Designing a minibinder for an abasic site processing protein

How does a small protein hold a surface where lysines and arginines lie among prolines and aromatic rings? Charged groups need partners or water, while nonpolar groups favor a close-fitting cover. This site on a bacterial abasic site processing protein poses both problems at once.

The target sequence is: MCGRYRRTTSEEELARVYHIPIPKQPDLPISYNIAPSQKVLTIRLNPQSRVRSLDALQWGLIPYWAKDPKVGYRTINARAETIDKAPSFREAFAKRRCLIPADGFYEWRKTAKPKLPFAIAMKDGRPFTFAGLWENWKDPESGEWLRTCTIITGEPNELVAQIHPRMPVILPEEHHAAWLEETDDGNLKELLIPYPADQMRMWEISPRVNTPKNDDPSLWEPFHSEATQTKTDALELLRE

The starting binder, 80 residues long, is: SRQEDLEALFDIIDNGRDLPIEEYAARLAEAFAPLGLEAIYAEDQDGEGLFAVENARGKVIETFMPDATSEDVRDTVEEQ

Computed backbone of the complex, before any changes:
Amino acid sequence: MCGRYRRTTSEEELARVYHIPIPKQPDLPISYNIAPSQKVLTIRLNPQSRVRSLDALQWGLIPYWAKDPKVGYRTINARAETIDKAPSFREAFAKRRCLIPADGFYEWRKTAKPKLPFAIAMKDGRPFTFAGLWENWKDPESGEWLRTCTIITGEPNELVAQIHPRMPVILPEEHHAAWLEETDDGNLKELLIPYPADQMRMWEISPRVNTPKNDDPSLWEPFHSEATQTKTDALELLRE
Amino acid sequence: SRQEDLEALFDIIDNGRDLPIEEYAARLAEAFAPLGLEAIYAEDQDGEGLFAVENARGKVIETFMPDATSEDVRDTVEEQ
């Protein structure tokens, strides 16, 4: 499960980078530790105006036909390999695609005991976008509308493959127009490939990231068990 | 008391994670209930699990993976 990331670039800057003419902004705070079920920024094509917008959507896609919103706990990710056929995703893949801006994501090497968290980001520190899907679900009980999204996952590149068998699909900007604007194209699935590893970096970080309420810039500080343990031990000795 | 209910919950989280997932989910649901919270377990297409914790109004207050520890969830649960 690709279930943790950060978005620390402001809505104003994302709008400039991704050419989004925004009269409104969701005012969603930046976060260093975004988890499932939270509201997240998305870039969508407005279906009526055909103009890009920033919107806040709940992470965990609820298919439009669902009667129980709890299905959203199963839909944090959508597999690229079956996205055009899976009942939860196939209609959104055809009609309701989005981009999910991020500054990095987290994965755990679970073969270690305890599991080891890693941060993954672009070498140059620039923001990027996950490929995503969205839905507008009407709660059959309350009648209220809820907009939700999922992050598309695929095979990892050679960097992420060192620690995890899945990776979020990152779409380069040259594919954004096709992804957001095509109305029906069997070629869109071909865009869902691993992002080039040589443009990315990965490093071990503190297990503080494991706790979603830890949401501060220090989460990205490089962490080596021995180096950080040695620093912690030195600080404890100075207090004695 | 609430303090005793919290301690029992955190004991299950830290010591019950190795149980079969159906049994662990049932024990978590029982441990969250005295706190007025509902723990819901779901798996994705890859068989990877997620717990979502809802309050009495059906609002999600926390999510965590089955291998999470009490440290991962403590502050959020105690704030309820």

All structures and outcomes here are computed, and none has been tested by experiment. Each trial makes replacements in the baseline, the best binder so far.

Binder L50, on the second strand, rests against target M1, P36 and I76, while D72, on the binder's third helix, touches target N210. Do L50I and D72A weaken binding? No, predicted binding looks unaffected, and the baseline stays. Isoleucine keeps target M1 and P36, which may suffice, and alanine only grazes the target.

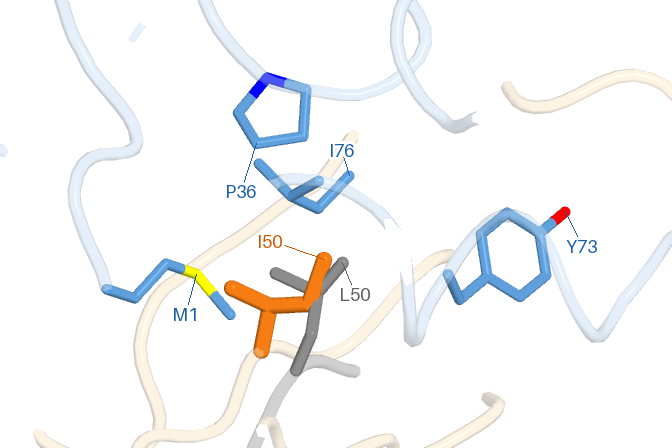
L50I is shown with the old side chain gray, the new one orange, and target M1, P36, Y73 and I76 blue. In every panel, a dashed line is a polar contact in that particular model; some don't hold up in repeat predictions, and the text doesn't count them.

Binder D67, in a loop, forms a salt bridge with target K115. With D67L, plus L50A beside target M1, is binding less or more avid? Far less avid, the prediction says. No reliable pose emerges, so we can only suspect the lost charge, the lost nonpolar bulk, or both.

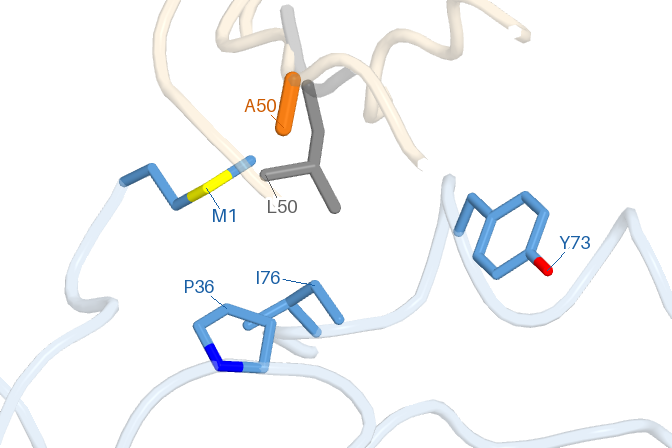
L50A is laid onto the earlier pose, near target M1, P36, Y73 and I76.

A26 and P34, on the binder's second helix, make no lasting target contact. Are A26R and P34A a good idea or a bad one? A good one: predicted affinity rises, and both enter the baseline. Neither new residue engages the target, though binder M65 now meets target M1. Removing proline may steady the helix, but the contacts offer little explanation.

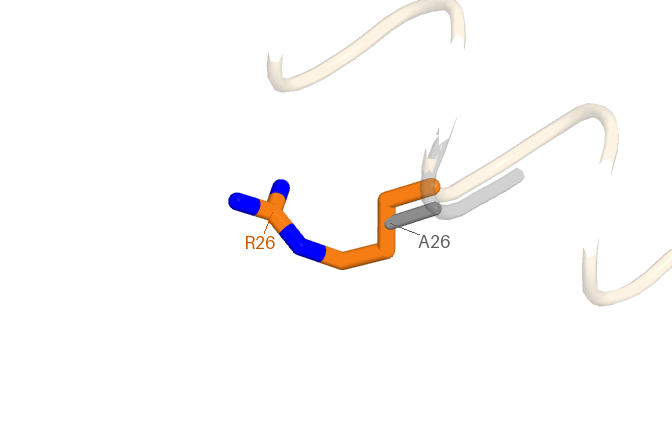
A26R is shown, with no target residue near enough to draw.

T63, on the binder's third strand, brushes target A35, P36, S37 and P212, and binder E71 makes a backbone hydrogen bond to target T211. Do T63P and E71D tighten or loosen the modelled complex? They loosen it. Both new residues make only glancing contact, and binder D75 leaves target K213. A disturbed third helix may be responsible.

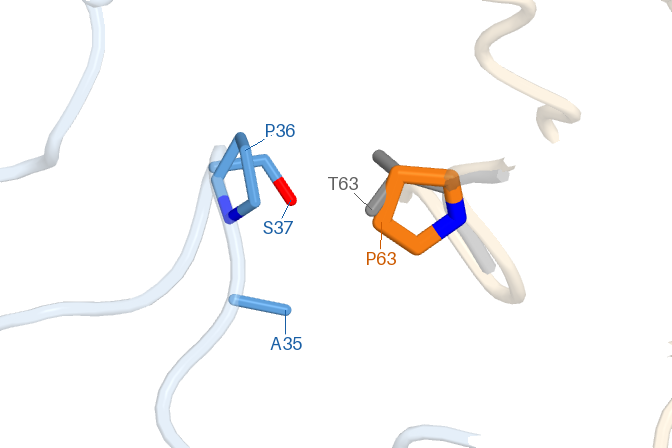
T63P is shown with target A35, P36 and S37.

I40, on the binder's first strand, lies against target K70 and Y73, and binder loop residue Q45 hydrogen-bonds to the backbone of target R79. Is it true that I40V with Q45M would impair recognition? True, predicted recognition suffers. Valine keeps both neighbors, while methionine only skims target R79 and T82, so the missing hydrogen bond is the likelier cause.

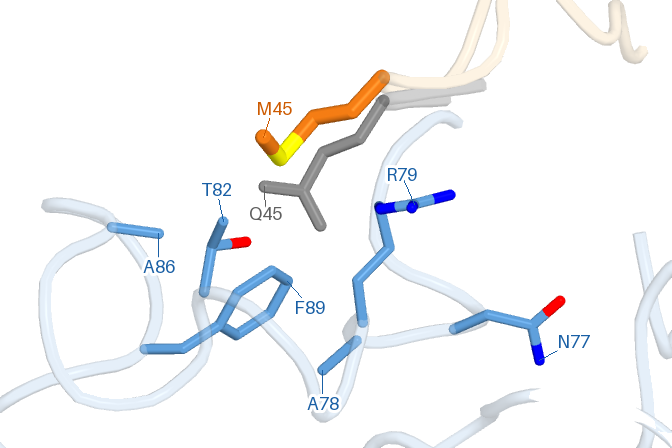
Q45M is shown with target N77, R79, T82 and F89.

Binder A42, also on the first strand, nestles against target Y73 and R74. Does A42I, with D67E at the bridge to target K115, weaken binding? Yes, predicted binding falls sharply, and no dependable pose remains. Since glutamate preserves the charge, crowding by isoleucine seems the better explanation.

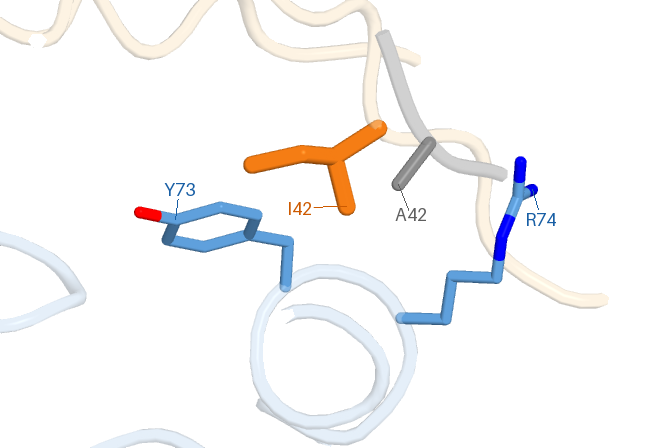
A42I is shown with target Y73 and R74.

On the binder's second strand, E48 touches target M1 and pairs with target K110, while E54 pairs with target K70 and hydrogen-bonds to target Y73. Do E48D and E54L make binding less or more avid? Less avid, as modelled. Aspartate still holds target M1, but leucine scarcely reaches target Y73. Both salt bridges vanish, probably explaining the decline.

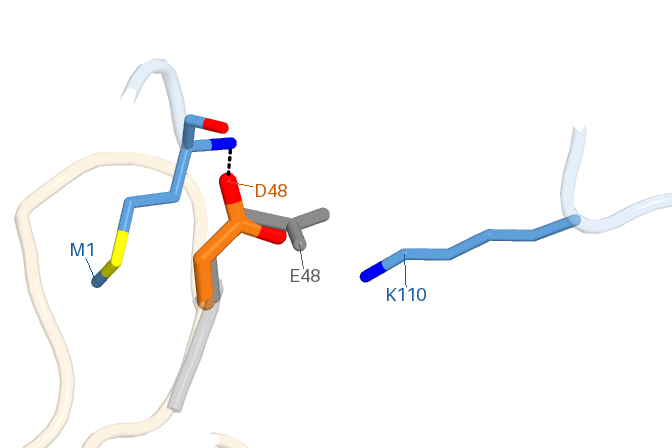
E48D is shown with target M1 and K110.

Binder strand residues E38 and E62 graze target K70 and P212, respectively. Are E38R and E62L a good idea or a bad one? Neither, really: predicted binding holds steady, and the baseline stays. Arginine puts like charge near target K70, which loses its bridge to binder E54, and leucine finds no steady partner. New contacts from binder L50 to target M1 and Y73 may compensate.

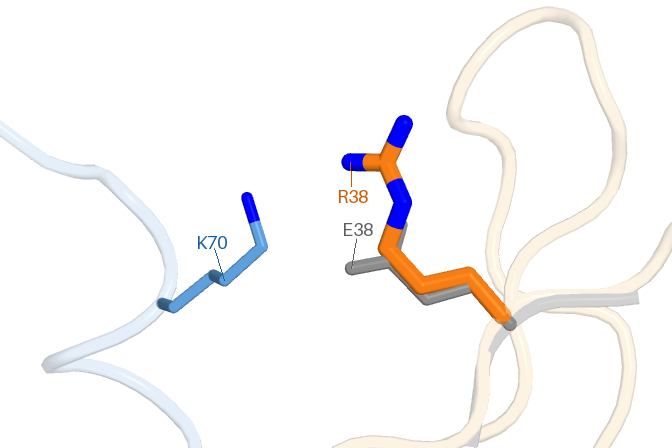
E38R is shown with target K70.

Binder A52, on the second strand, touches target Y73, and binder T63 still skims the target around A35. Do A52F and T63P tighten or loosen the modelled complex? They tighten it, and both join the baseline. Phenylalanine spans target P36 and Y73, proline settles on target A35, and binder M65 moves to target W108. T63P appeared earlier in a losing pair, so the aromatic ring plausibly helps, though no trial isolates it.

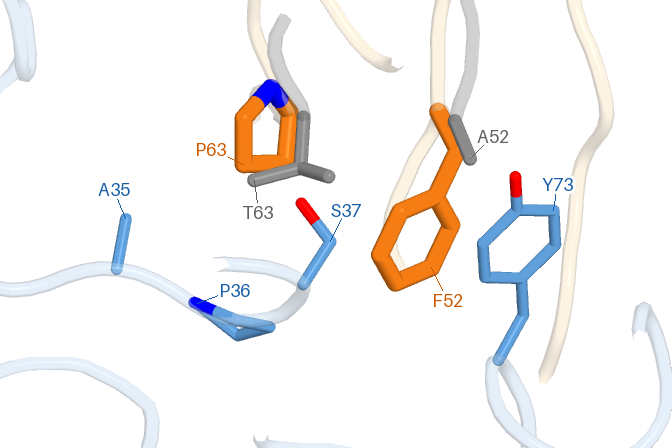
T63P and A52F are shown with target A35, P36, S37 and Y73.

Binder strand residue G49 hardly reaches target M1, while binder D72 touches target N210 and makes a backbone hydrogen bond to target T211. Is it true that G49V with D72Y would impair recognition? True, and the predicted loss is large. Valine adds little, tyrosine lies on target T211 and P212 without that bond, and binder V60 leaves target S37 and Y73. The added bulk may shift the binder.

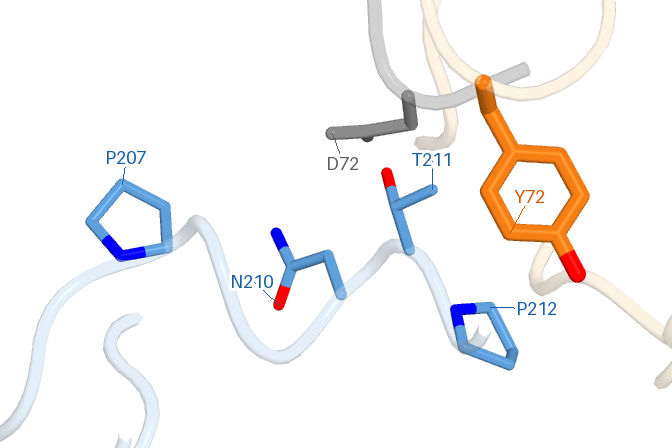
D72Y is shown with target P207, N210, T211 and P212.

Binder F52 covers target P36 and Y73, and binder P63 meets target A35. Do F52Y and P63F weaken binding? Yes, in the prediction they do. Tyrosine gains a hydrogen bond to the backbone of target Y73, but phenylalanine now lies on target P36, which binder L50 loses. Two large rings may overcrowd this patch.

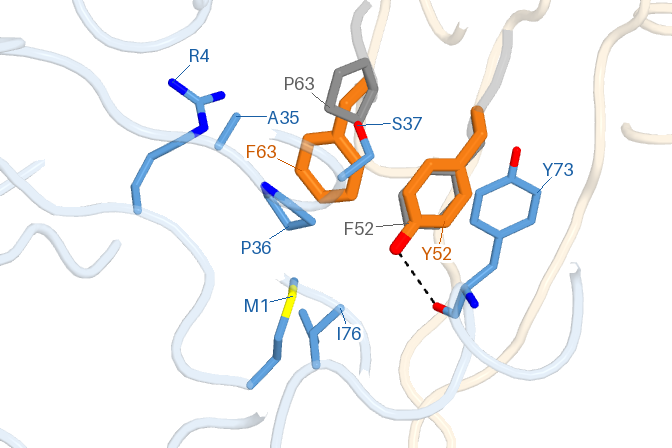
F52Y and P63F are shown with target A35, P36, S37 and Y73.

Binder D67 pairs with target K115, and T76, on the binder's third helix, touches target K213. Do D67N and T76I make binding less or more avid? Less avid, by prediction. Asparagine touches target K115 without a salt bridge, and isoleucine has no steady contact. Either loss could matter.

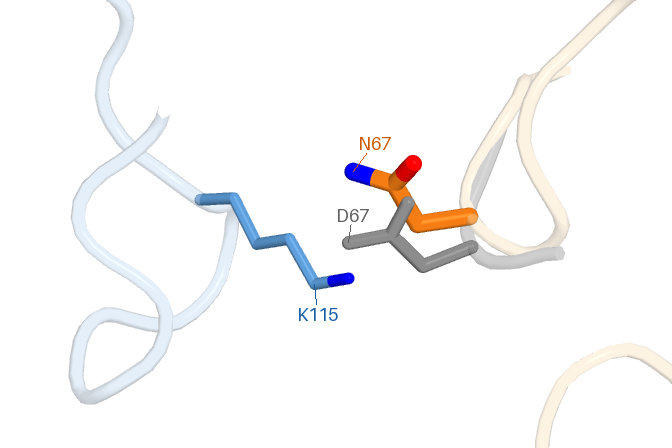
D67N is shown with target K115.

A29, on the binder's second helix, has no regular target partner, while binder I40 meets target K70 and Y73. Are A29S and I40V a good idea or a bad one? Neither: computed binding is about the same, and the baseline stands. Serine stays unengaged and valine keeps both contacts, suggesting that Q45M caused the earlier setback.

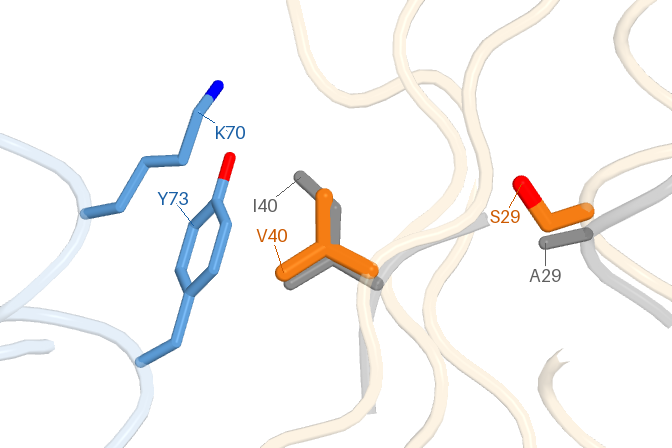
I40V and A29S are shown with target K70 and Y73.

Binder A42 sits against target Y73, and binder T76 against target K213. Do A42L and T76Q tighten or loosen the modelled complex? They loosen it greatly. Glutamine keeps its neighbor and leucine reaches target Y73 and R74, but binder I40 loses target Y73 and binder F52 loses target P36. A larger residue at binder position 42 may wedge the surfaces apart.

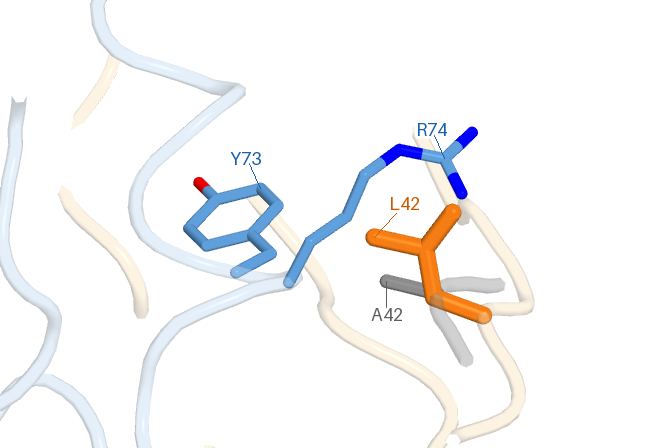
A42L is shown with target Y73 and R74.

D44, on the binder's first strand, touches target M1, and binder E54 holds target K70 and Y73. Is it true that D44M with E54Y would impair recognition? True, severely so in the model. Methionine adds target R74 and I76, and tyrosine hydrogen-bonds to target K70. Yet that lysine's salt bridge is gone, as is the one from binder D46 to target R79. Extra contact apparently cannot replace charge pairing here.

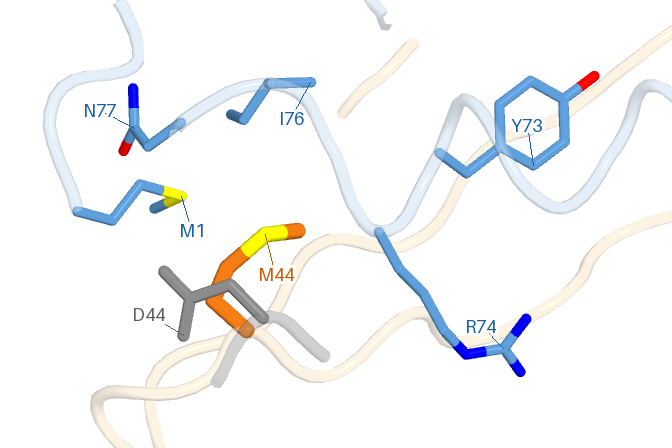
D44M is shown with target M1, Y73, R74 and I76.

Binder E62 now rests on target P212, and binder D67 still pairs with target K115. Do E62I and D67E weaken binding? No, they greatly strengthen predicted binding, and both enter the baseline. The partners are unchanged, so the contacts do not explain the gain. Isoleucine may suit the strand and the nonpolar proline, and glutamate may reach the lysine more comfortably.

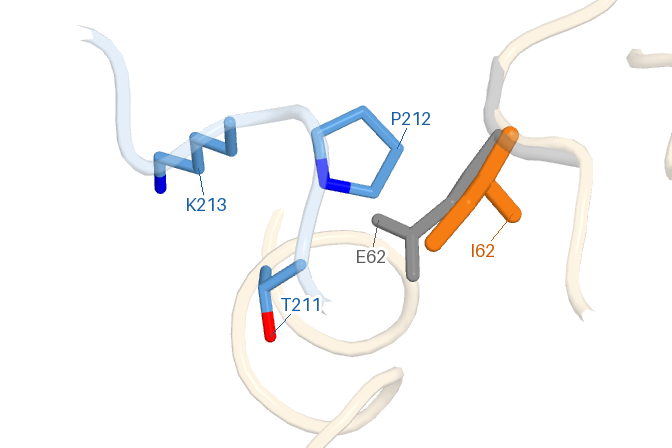
E62I is shown with target T211, P212 and K213.

Binder E67 bridges to target K115, and binder D72 meets target N210 and T211. Do E67D and D72R make binding less or more avid? Far less avid, as computed. The bridge survives, but arginine touches both neighbors without the backbone hydrogen bond, and binder P63 leaves target A35. A bulky cation probably suits this basic surface poorly, though the shorter acid may also contribute.

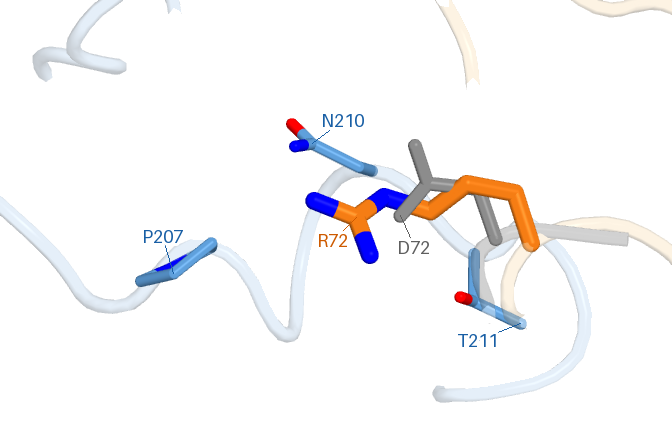
D72R is shown with target P207, N210 and T211.

The best design carries A26R, P34A, A52F, E62I, T63P and D67E. Its interface is confidently modelled, and it is predicted to bind far better than the start.

Its sequence is: SRQEDLEALFDIIDNGRDLPIEEYARRLAEAFAALGLEAIYAEDQDGEGLFFVENARGKVIIPFMPEATSEDVRDTVEEQ

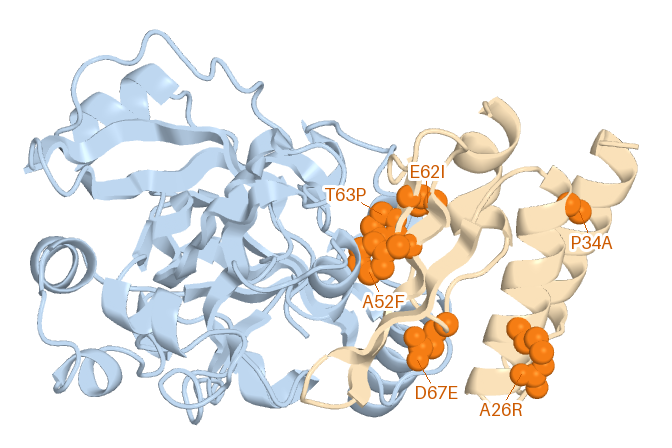
The final complex shows the target pale blue, the binder pale orange, and side chains changed from the start as orange spheres.

What, then, does this target want? The predictions favor acids facing its basic residues: binder D46 for target R79 and R166, and binder E48, E54, E67 and E79 for target K110, K70, K115 and K213, respectively. They also favor a fitted nonpolar patch, with binder I40, L50, F52 and V60 covering the target around M1, P36 and Y73, and binder I62, P63 and M65 meeting target P212, A35 and W108. Valine at binder position 40 and isoleucine at 50 appear tolerated.

Because replacements came in pairs, advice on single positions remains an inference. On the binder, the predictions favor keeping 42 small and 45 able to hydrogen-bond, and avoiding bulky residues at 72, large rings at both 52 and 63, and loss of charge at 54 or 67.